Biochemist: The target is a GntR family transcriptional regulator from Actinomycetes: MSSPDVVVRLDPGAPEPPYEQVREAVRAQVDDGTLRPGTRLPPVRRLAETLGLAPGTVARAYKELEALGLIETRGRAGSVVTGGGVERAAREAATTYVGQARGLGLADDEVLELVRRTLRG

The starting antibody Fv, with heavy (HC) and light (LC) chains each numbered sequentially, is: VH: QVQLVQSGAEVKKPGSSVKVSCKASGYTFTHYMIEWVRQAPGQGLEWMGIISAYNGQADYNQRFKGRVTITADESTSTAYMELSSLRSEDTAVYYCARSSWITDQGLDLWGQGTLVTVSS VL: DIVMTQTPLSLSVTPGQPASISCRSSQSLLDDYGDTHLHWYLQKPGQSPQLLIYEVSNRASGVPDRFSGSGSGTDFTLKISRVEAEDVGVYYCMQAIAPIATFGQGTKLEIK

The predicted pose of the binder on its target:
Amino acid sequence: MSSPDVVVRLDPGAPEPPYEQVREAVRAQVDDGTLRPGTRLPPVRRLAETLGLAPGTVARAYKELEALGLIETRGRAGSVVTGGGVERAAREAATTYVGQARGLGLADDEVLELVRRTLRG
Amino acid sequence: QVQLVQSGAEVKKPGSSVKVSCKASGYTFTHYMIEWVRQAPGQGLEWMGIISAYNGQADYNQRFKGRVTITADESTSTAYMELSSLRSEDTAVYYCARSSWITDQGLDLWGQGTLVTVSS
Amino acid sequence: DIVMTQTPLSLSVTPGQPASISCRSSQSLLDDYGDTHLHWYLQKPGQSPQLLIYEVSNRASGVPDRFSGSGSGTDFTLKISRVEAEDVGVYYCMQAIAPIATFGQGTKLEIK
């Protein structure tokens, strides 16, 4: 069974350097849920070969993703998605909803019940 | 002069602990992992554990039943292995070695080894 | 744990003759990306181990071309085309596919 594919498309015409393009592609896939928590990313050397990049370029992208809390490197187990991006995005969405619902005059129980109704429908 | 230099030999009593240091020089410490391997007299190599120097995450051989603790100090480029509740069977040479999480080319650099003798 | 089994455990070779060491793993060492995580080490008398072959067949820096590695999946072989006196020592295979690595028992090579 193969590992999930990480999709990276480099644009040589873009102003961003390749390591930023790799970082952003992975970040976006973590944020949109394509790369779920617990997913192992490709080894640095392997992704670098696929993209025609130096291994250090991909390593830099992975280090920046770890600094953002989106992945964690665990020795020989490799680099694994932590879910920081998904949890952050979900927390932001919940905060927005609660604020809007309170602005409409809903009580806390009504705020919760509306979420339950939405989940059913 | 890429090297791993370990602390000196130790003589310990059963039930005590030992902490062996492994100082890296000549390379970017956080680009590699440090692995610990021991060798009892006349015996083969036994893998003990690994640490990612970048984030301090460690994994251990379960045969040591939580007696081993591996740490790293990025500011001094030094890894440590502590083995507690020492037994005579723990008499061995303890090696540190590095591996690359970037290139995956095995243990390409080894320390000189640290003899730990456990005797009454 | 992945068990690594070496044969023979001891080998006595006339200088200039070939030598062959087998290593078998209890599980495949091929990962999902096509890399095979099998390495060979030599420990010369009184020395620390040194990397000899990585990922089945790649010689480490400074290793003479009389050393070669081959194999796939669970079966691996280290060959020395012409044994020299400096090749004396104990040879170890190691799997590094699992987070917890394991070594083979070692093969002691001597000159007769």

All structures and outcomes here come from prediction, not measurement.

What does the first trial, LC D35W, do?

Structural biologist: LC Asp35, in CDR-L1, forms salt bridges with target Arg45 and Arg46. The mutation comes out behind in the prediction. No reliable binding pose emerges, probably because a bulky, neutral indole cannot replace a carboxylate paired with arginines.

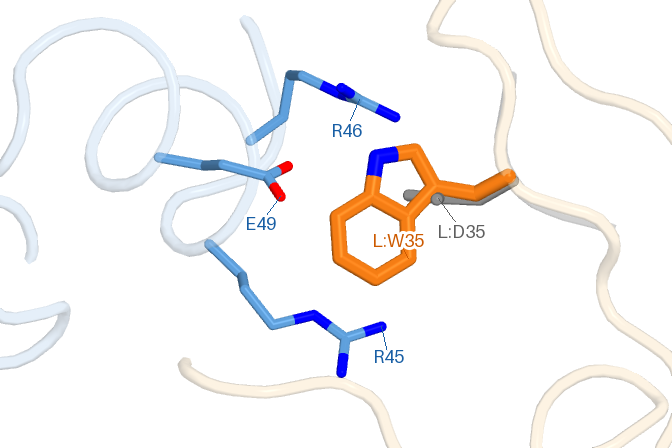
LC D35W, with the old side chain gray, the new one orange, and target Arg45, Arg46 and Glu49 blue. Here and below, any dashes link polar atoms that lie close in one sampled model; the text follows the consensus of the predictions, so the two can differ.

Biochemist: What about HC Q57N with LC D32E?

Structural biologist: HC Gln57, in CDR-H2, hydrogen-bonds to target Glu72 and rests against Arg74, while LC Asp32 grazes the target's N-terminus. The pair comes out ahead and becomes the template for further mutations. The shorter HC Asn57 keeps both contacts and adds a hydrogen bond to the target's Thr73 backbone. The longer LC Glu32 reaches target Pro4 and pairs with Arg40. Elsewhere, HC Asp59 gains a salt bridge to target Arg74, and LC Glu55 loses one to Arg45. Either mutation could be responsible.

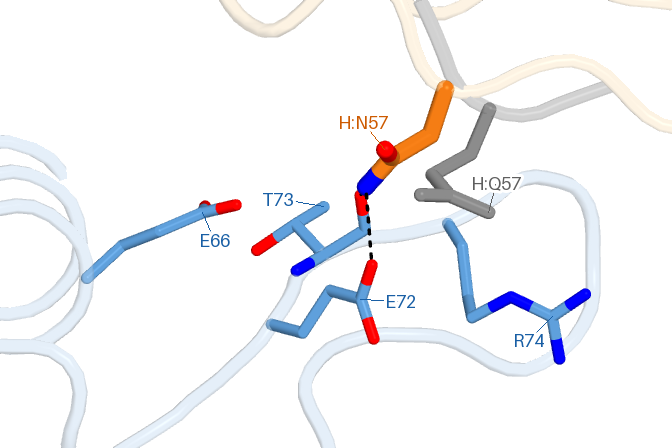
HC Q57N with target Glu66, Glu72, Thr73 and Arg74.

Biochemist: And HC N55L?

Structural biologist: HC Asn55 hydrogen-bonds to target Glu66 and the Thr73 backbone. Leucine falls far behind the template, with no dependable pose. It is similar in size but cannot make those bonds, so the polar amide likely matters.

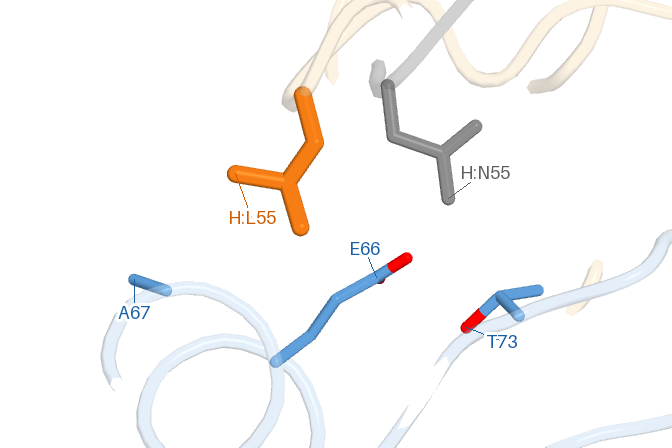
HC N55L with target Glu66, Ala67 and Thr73.

Biochemist: How do LC D31W and D35Y fare together?

Structural biologist: Both aspartates form salt bridges, LC Asp31 with target Arg40 and LC Asp35 with Arg45 and Arg46. The prediction puts this variant far behind and cannot place it reliably. Trading acids for large aromatics probably suits this basic patch poorly, though the two effects cannot be separated here.

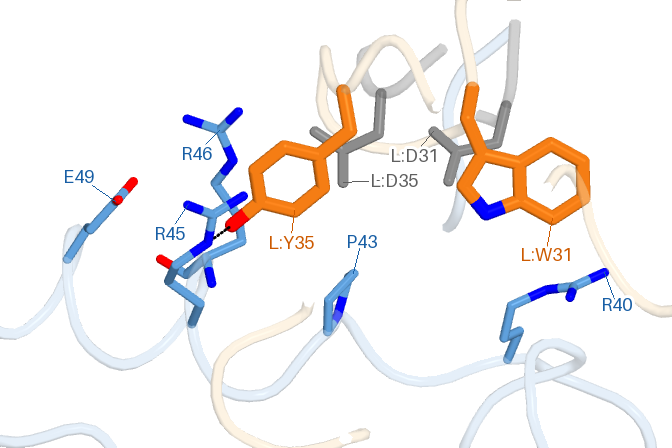
LC D31W and D35Y with target Arg40, Arg45 and Arg46.

Biochemist: What happens with LC Y33L?

Structural biologist: LC Tyr33 lies against target Ser3, Pro4, Leu41, Pro42, Pro43 and Arg46. It also hydrogen-bonds to the Arg40 backbone and, through its own backbone, to Arg46. Leucine comes out far behind, leaving the pose uncertain. A branched side chain may fit the prolines less well than a flat ring.

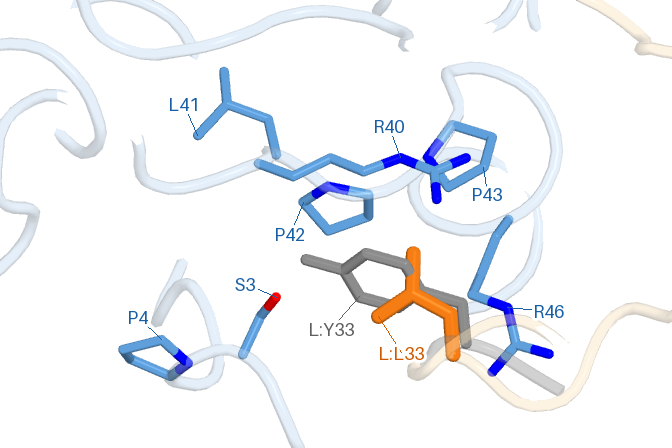
LC Y33L with target Pro4, Arg40, Pro42, Pro43 and Arg46.

Biochemist: And LC D31Y alone?

Structural biologist: LC Asp31 pairs with target Arg40 in the template. This trial lands far behind, without a trustworthy pose, even with LC Asp35 intact. Lost charge, added bulk or both could explain it.

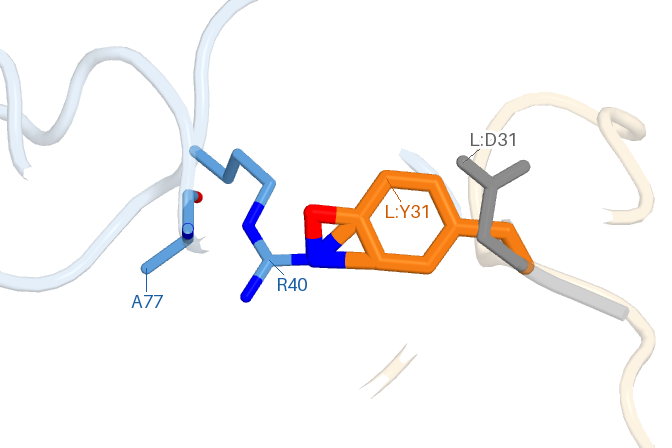
LC D31Y with target Arg40 and Ala77.

Biochemist: What about HC M33T with HC E35Y?

Structural biologist: In CDR-H1, Met33 sits against target Gly75, and Glu35 forms a salt bridge with target Arg76. The combination comes out far behind. HC Thr33 makes no consistent contact, while HC Tyr35 touches and hydrogen-bonds to Arg76 without balancing its charge. HC Asp59 also loses its bridge to target Arg74. Poorer packing and charge pairing may both contribute.

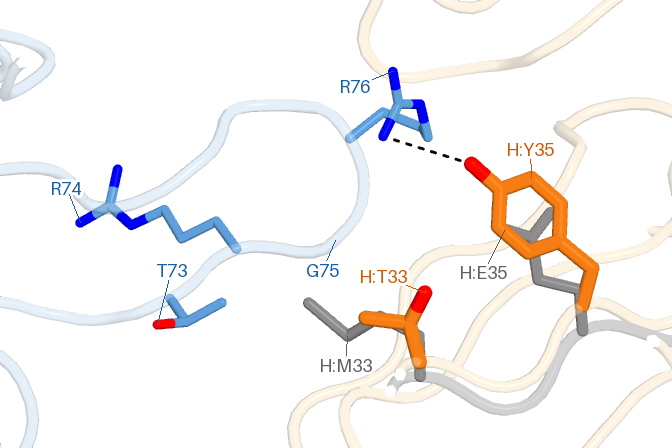
HC M33T and E35Y with target Arg74, Gly75 and Arg76.

Biochemist: How does HC D59Y do?

Structural biologist: HC Asp59, in CDR-H2, pairs with target Arg74. Tyrosine comes out behind in the prediction. Its ring lies against Arg74 and Gly75, but HC Ile50 and Asn57 lose their packing there. The new contact seems a poor exchange for the salt bridge.

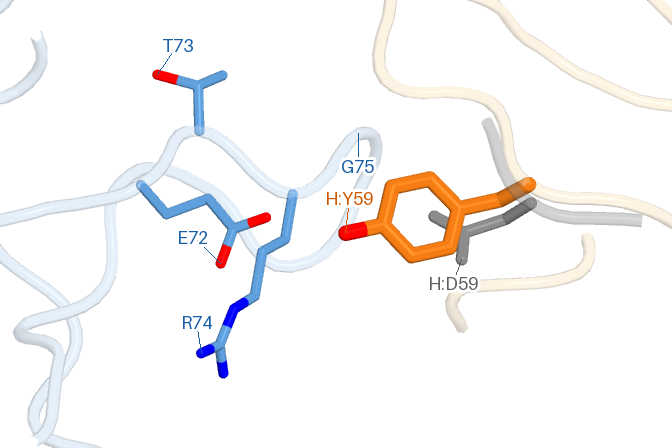
HC D59Y with target Glu72, Thr73, Arg74 and Gly75.

Biochemist: What does LC Y33P do?

Structural biologist: LC Tyr33 covers the target's Pro42 and Pro43 patch, with its backbone bonded to Arg46. Proline ends up far behind, and no convincing pose appears. It removes the aromatic surface and may also distort the loop.

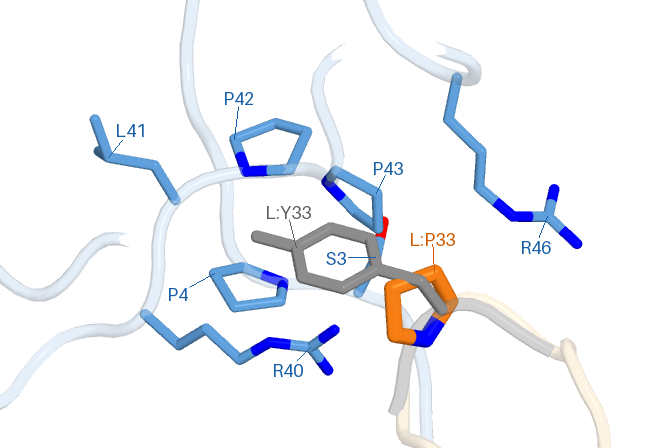
LC Y33P laid onto the earlier design's pose, with target Pro42, Pro43 and Arg46.

Biochemist: And HC S52L?

Structural biologist: HC Ser52, in CDR-H2, has no consistent target contact. Leucine comes out ahead and joins the template. It settles against target Thr73, plausibly filling space that serine left empty. LC Glu55 regains its bridge to target Arg45, and the LC Ala96 backbone bonds to Arg76. Meanwhile, HC Asn57 loses its bond to target Glu72, and LC Asp31 and Glu32 lose their bridges to Arg40, so those contacts appear dispensable.

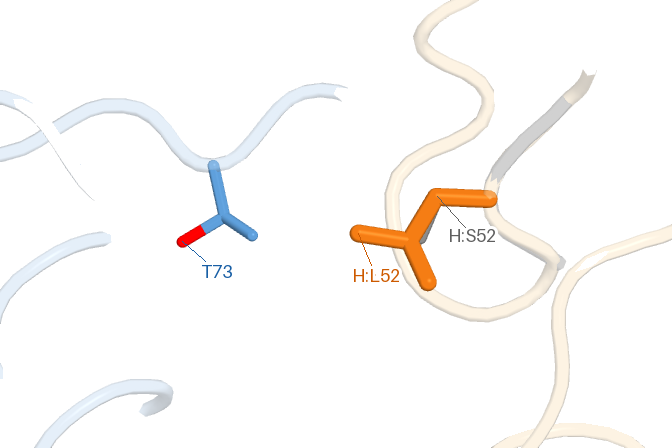
HC S52L beside target Thr73, with the old binder laid onto the new pose.

Biochemist: What about LC Y33F?

Structural biologist: LC Tyr33 now touches target Pro42, Pro43 and Arg46. Phenylalanine comes out about level, so the template keeps tyrosine. The new ring contacts target Arg40 through Pro43, and the backbone bond to Arg46 survives. This suggests that the ring matters more than its hydroxyl.

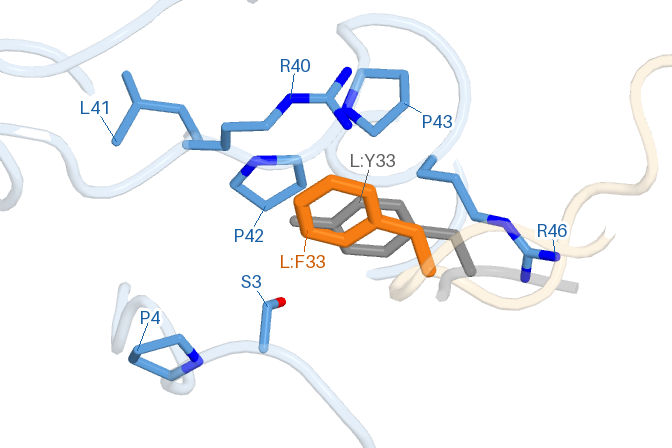
LC Y33F with target Arg40, Leu41, Pro42, Pro43 and Arg46.

Biochemist: How about HC M33E with LC Y33D?

Structural biologist: HC Met33 rests on target Gly75, and LC Tyr33 on Pro42, Pro43 and Arg46. Together the mutations fall behind. HC Glu33 only brushes target Gly75 and Arg76. LC Asp33 keeps the Pro43 contact and the backbone bond to Arg46, and hydrogen-bonds to target Ser3. Both sites lose packing, which added negative charge apparently cannot offset, but neither can be singled out.

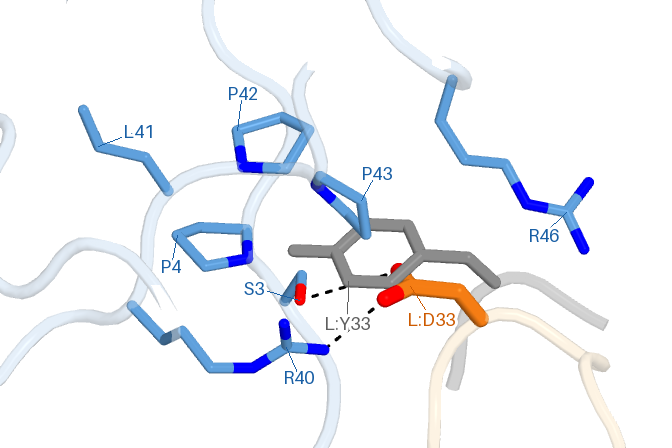
LC Y33D with target Ser3, Pro42, Pro43 and Arg46.

Biochemist: What happens with HC D104P?

Structural biologist: HC Asp104, in CDR-H3, makes no lasting contact with the target. The prediction puts proline ahead, and it is carried forward. It only skims target Arg45. Neighboring HC Thr103 gains contact with target Pro55 while losing its backbone bond to Arg45, and HC Ile50 leaves target Gly75. These contacts do not clearly explain the gain, though proline may steady the loop.

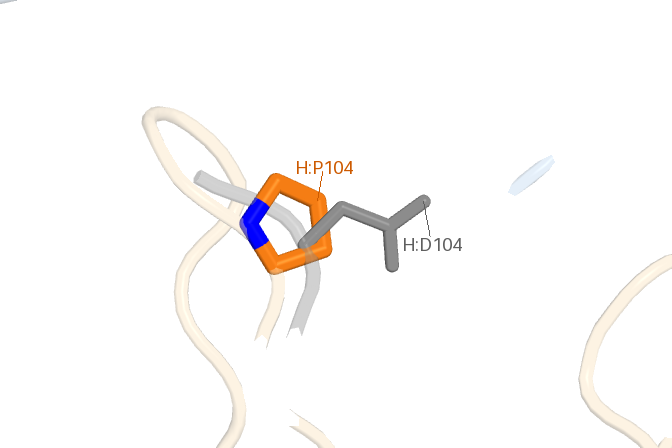
Close-up of HC D104P.

Biochemist: And HC M33I with LC A96S?

Structural biologist: HC Met33 touches target Gly75, while LC Ala96, in CDR-L3, contacts target Arg76 and bonds to it through its own backbone. The result is roughly a tie, leaving the template unchanged. HC Ile33 preserves the Gly75 contact. LC Ser96 scarcely meets Arg76, but the LC Ala98 backbone picks up a bond to it, perhaps compensating.

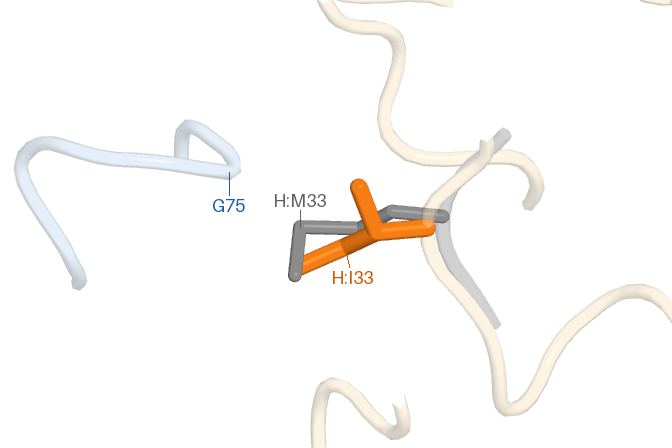
HC M33I with target Gly75.

Biochemist: What does HC D59Y do on this template?

Structural biologist: HC Asp59 still forms its salt bridge with target Arg74. Tyrosine again comes out behind. It leans on Arg74, while HC Asn57 loses its packing there and HC Ala58 its backbone bond. Seeing this on two templates suggests that the position prefers a carboxylate to a ring.

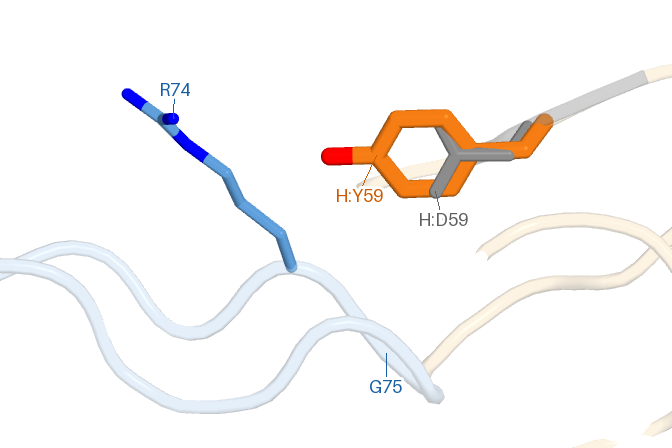
HC D59Y with target Arg74 and Gly75.

Biochemist: Which design is best overall?

Structural biologist: The one carrying HC S52L, Q57N and D104P with LC D32E, which comes out far ahead of the start and has a confidently predicted interface: VH: QVQLVQSGAEVKKPGSSVKVSCKASGYTFTHYMIEWVRQAPGQGLEWMGIILAYNGNADYNQRFKGRVTITADESTSTAYMELSSLRSEDTAVYYCARSSWITPQGLDLWGQGTLVTVSS VL: DIVMTQTPLSLSVTPGQPASISCRSSQSLLDEYGDTHLHWYLQKPGQSPQLLIYEVSNRASGVPDRFSGSGSGTDFTLKISRVEAEDVGVYYCMQAIAPIATFGQGTKLEIK

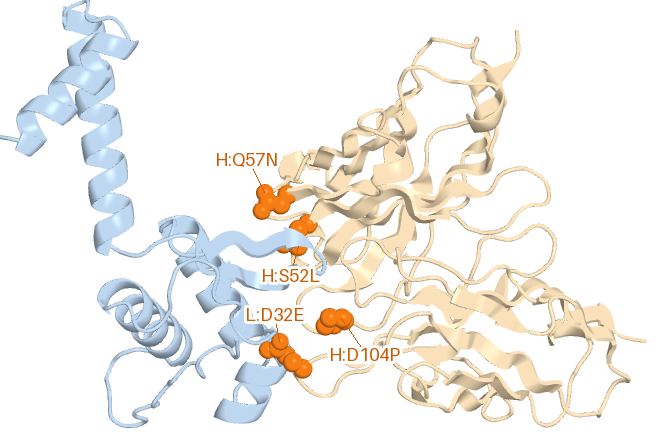
The final complex, with the target pale blue, the binder pale orange and side chains that differ from the start as orange spheres.

Biochemist: So what does this target want from a binder?

Structural biologist: The predictions favor acids facing its arginines: LC Asp35 at Arg45 and Arg46, HC Asp59 at Arg74, and probably HC Glu35 at Arg76. Around target Thr73, they favor short amides at HC 55 and 57 and leucine at HC 52, although Asn57 arrives only alongside LC Glu32. They also favor an aromatic ring at LC 33 against the target's prolines, proline at HC 104, and apparently methionine or isoleucine at HC 33 over target Gly75. HC Tyr54, Trp101 and Ile102 cover the target's helical surface in the model, but no trial varies them. The changes to avoid are large aromatics in place of the acids at LC 31, LC 35 and HC 59, leucine at HC 55, and loss of the ring at LC 33.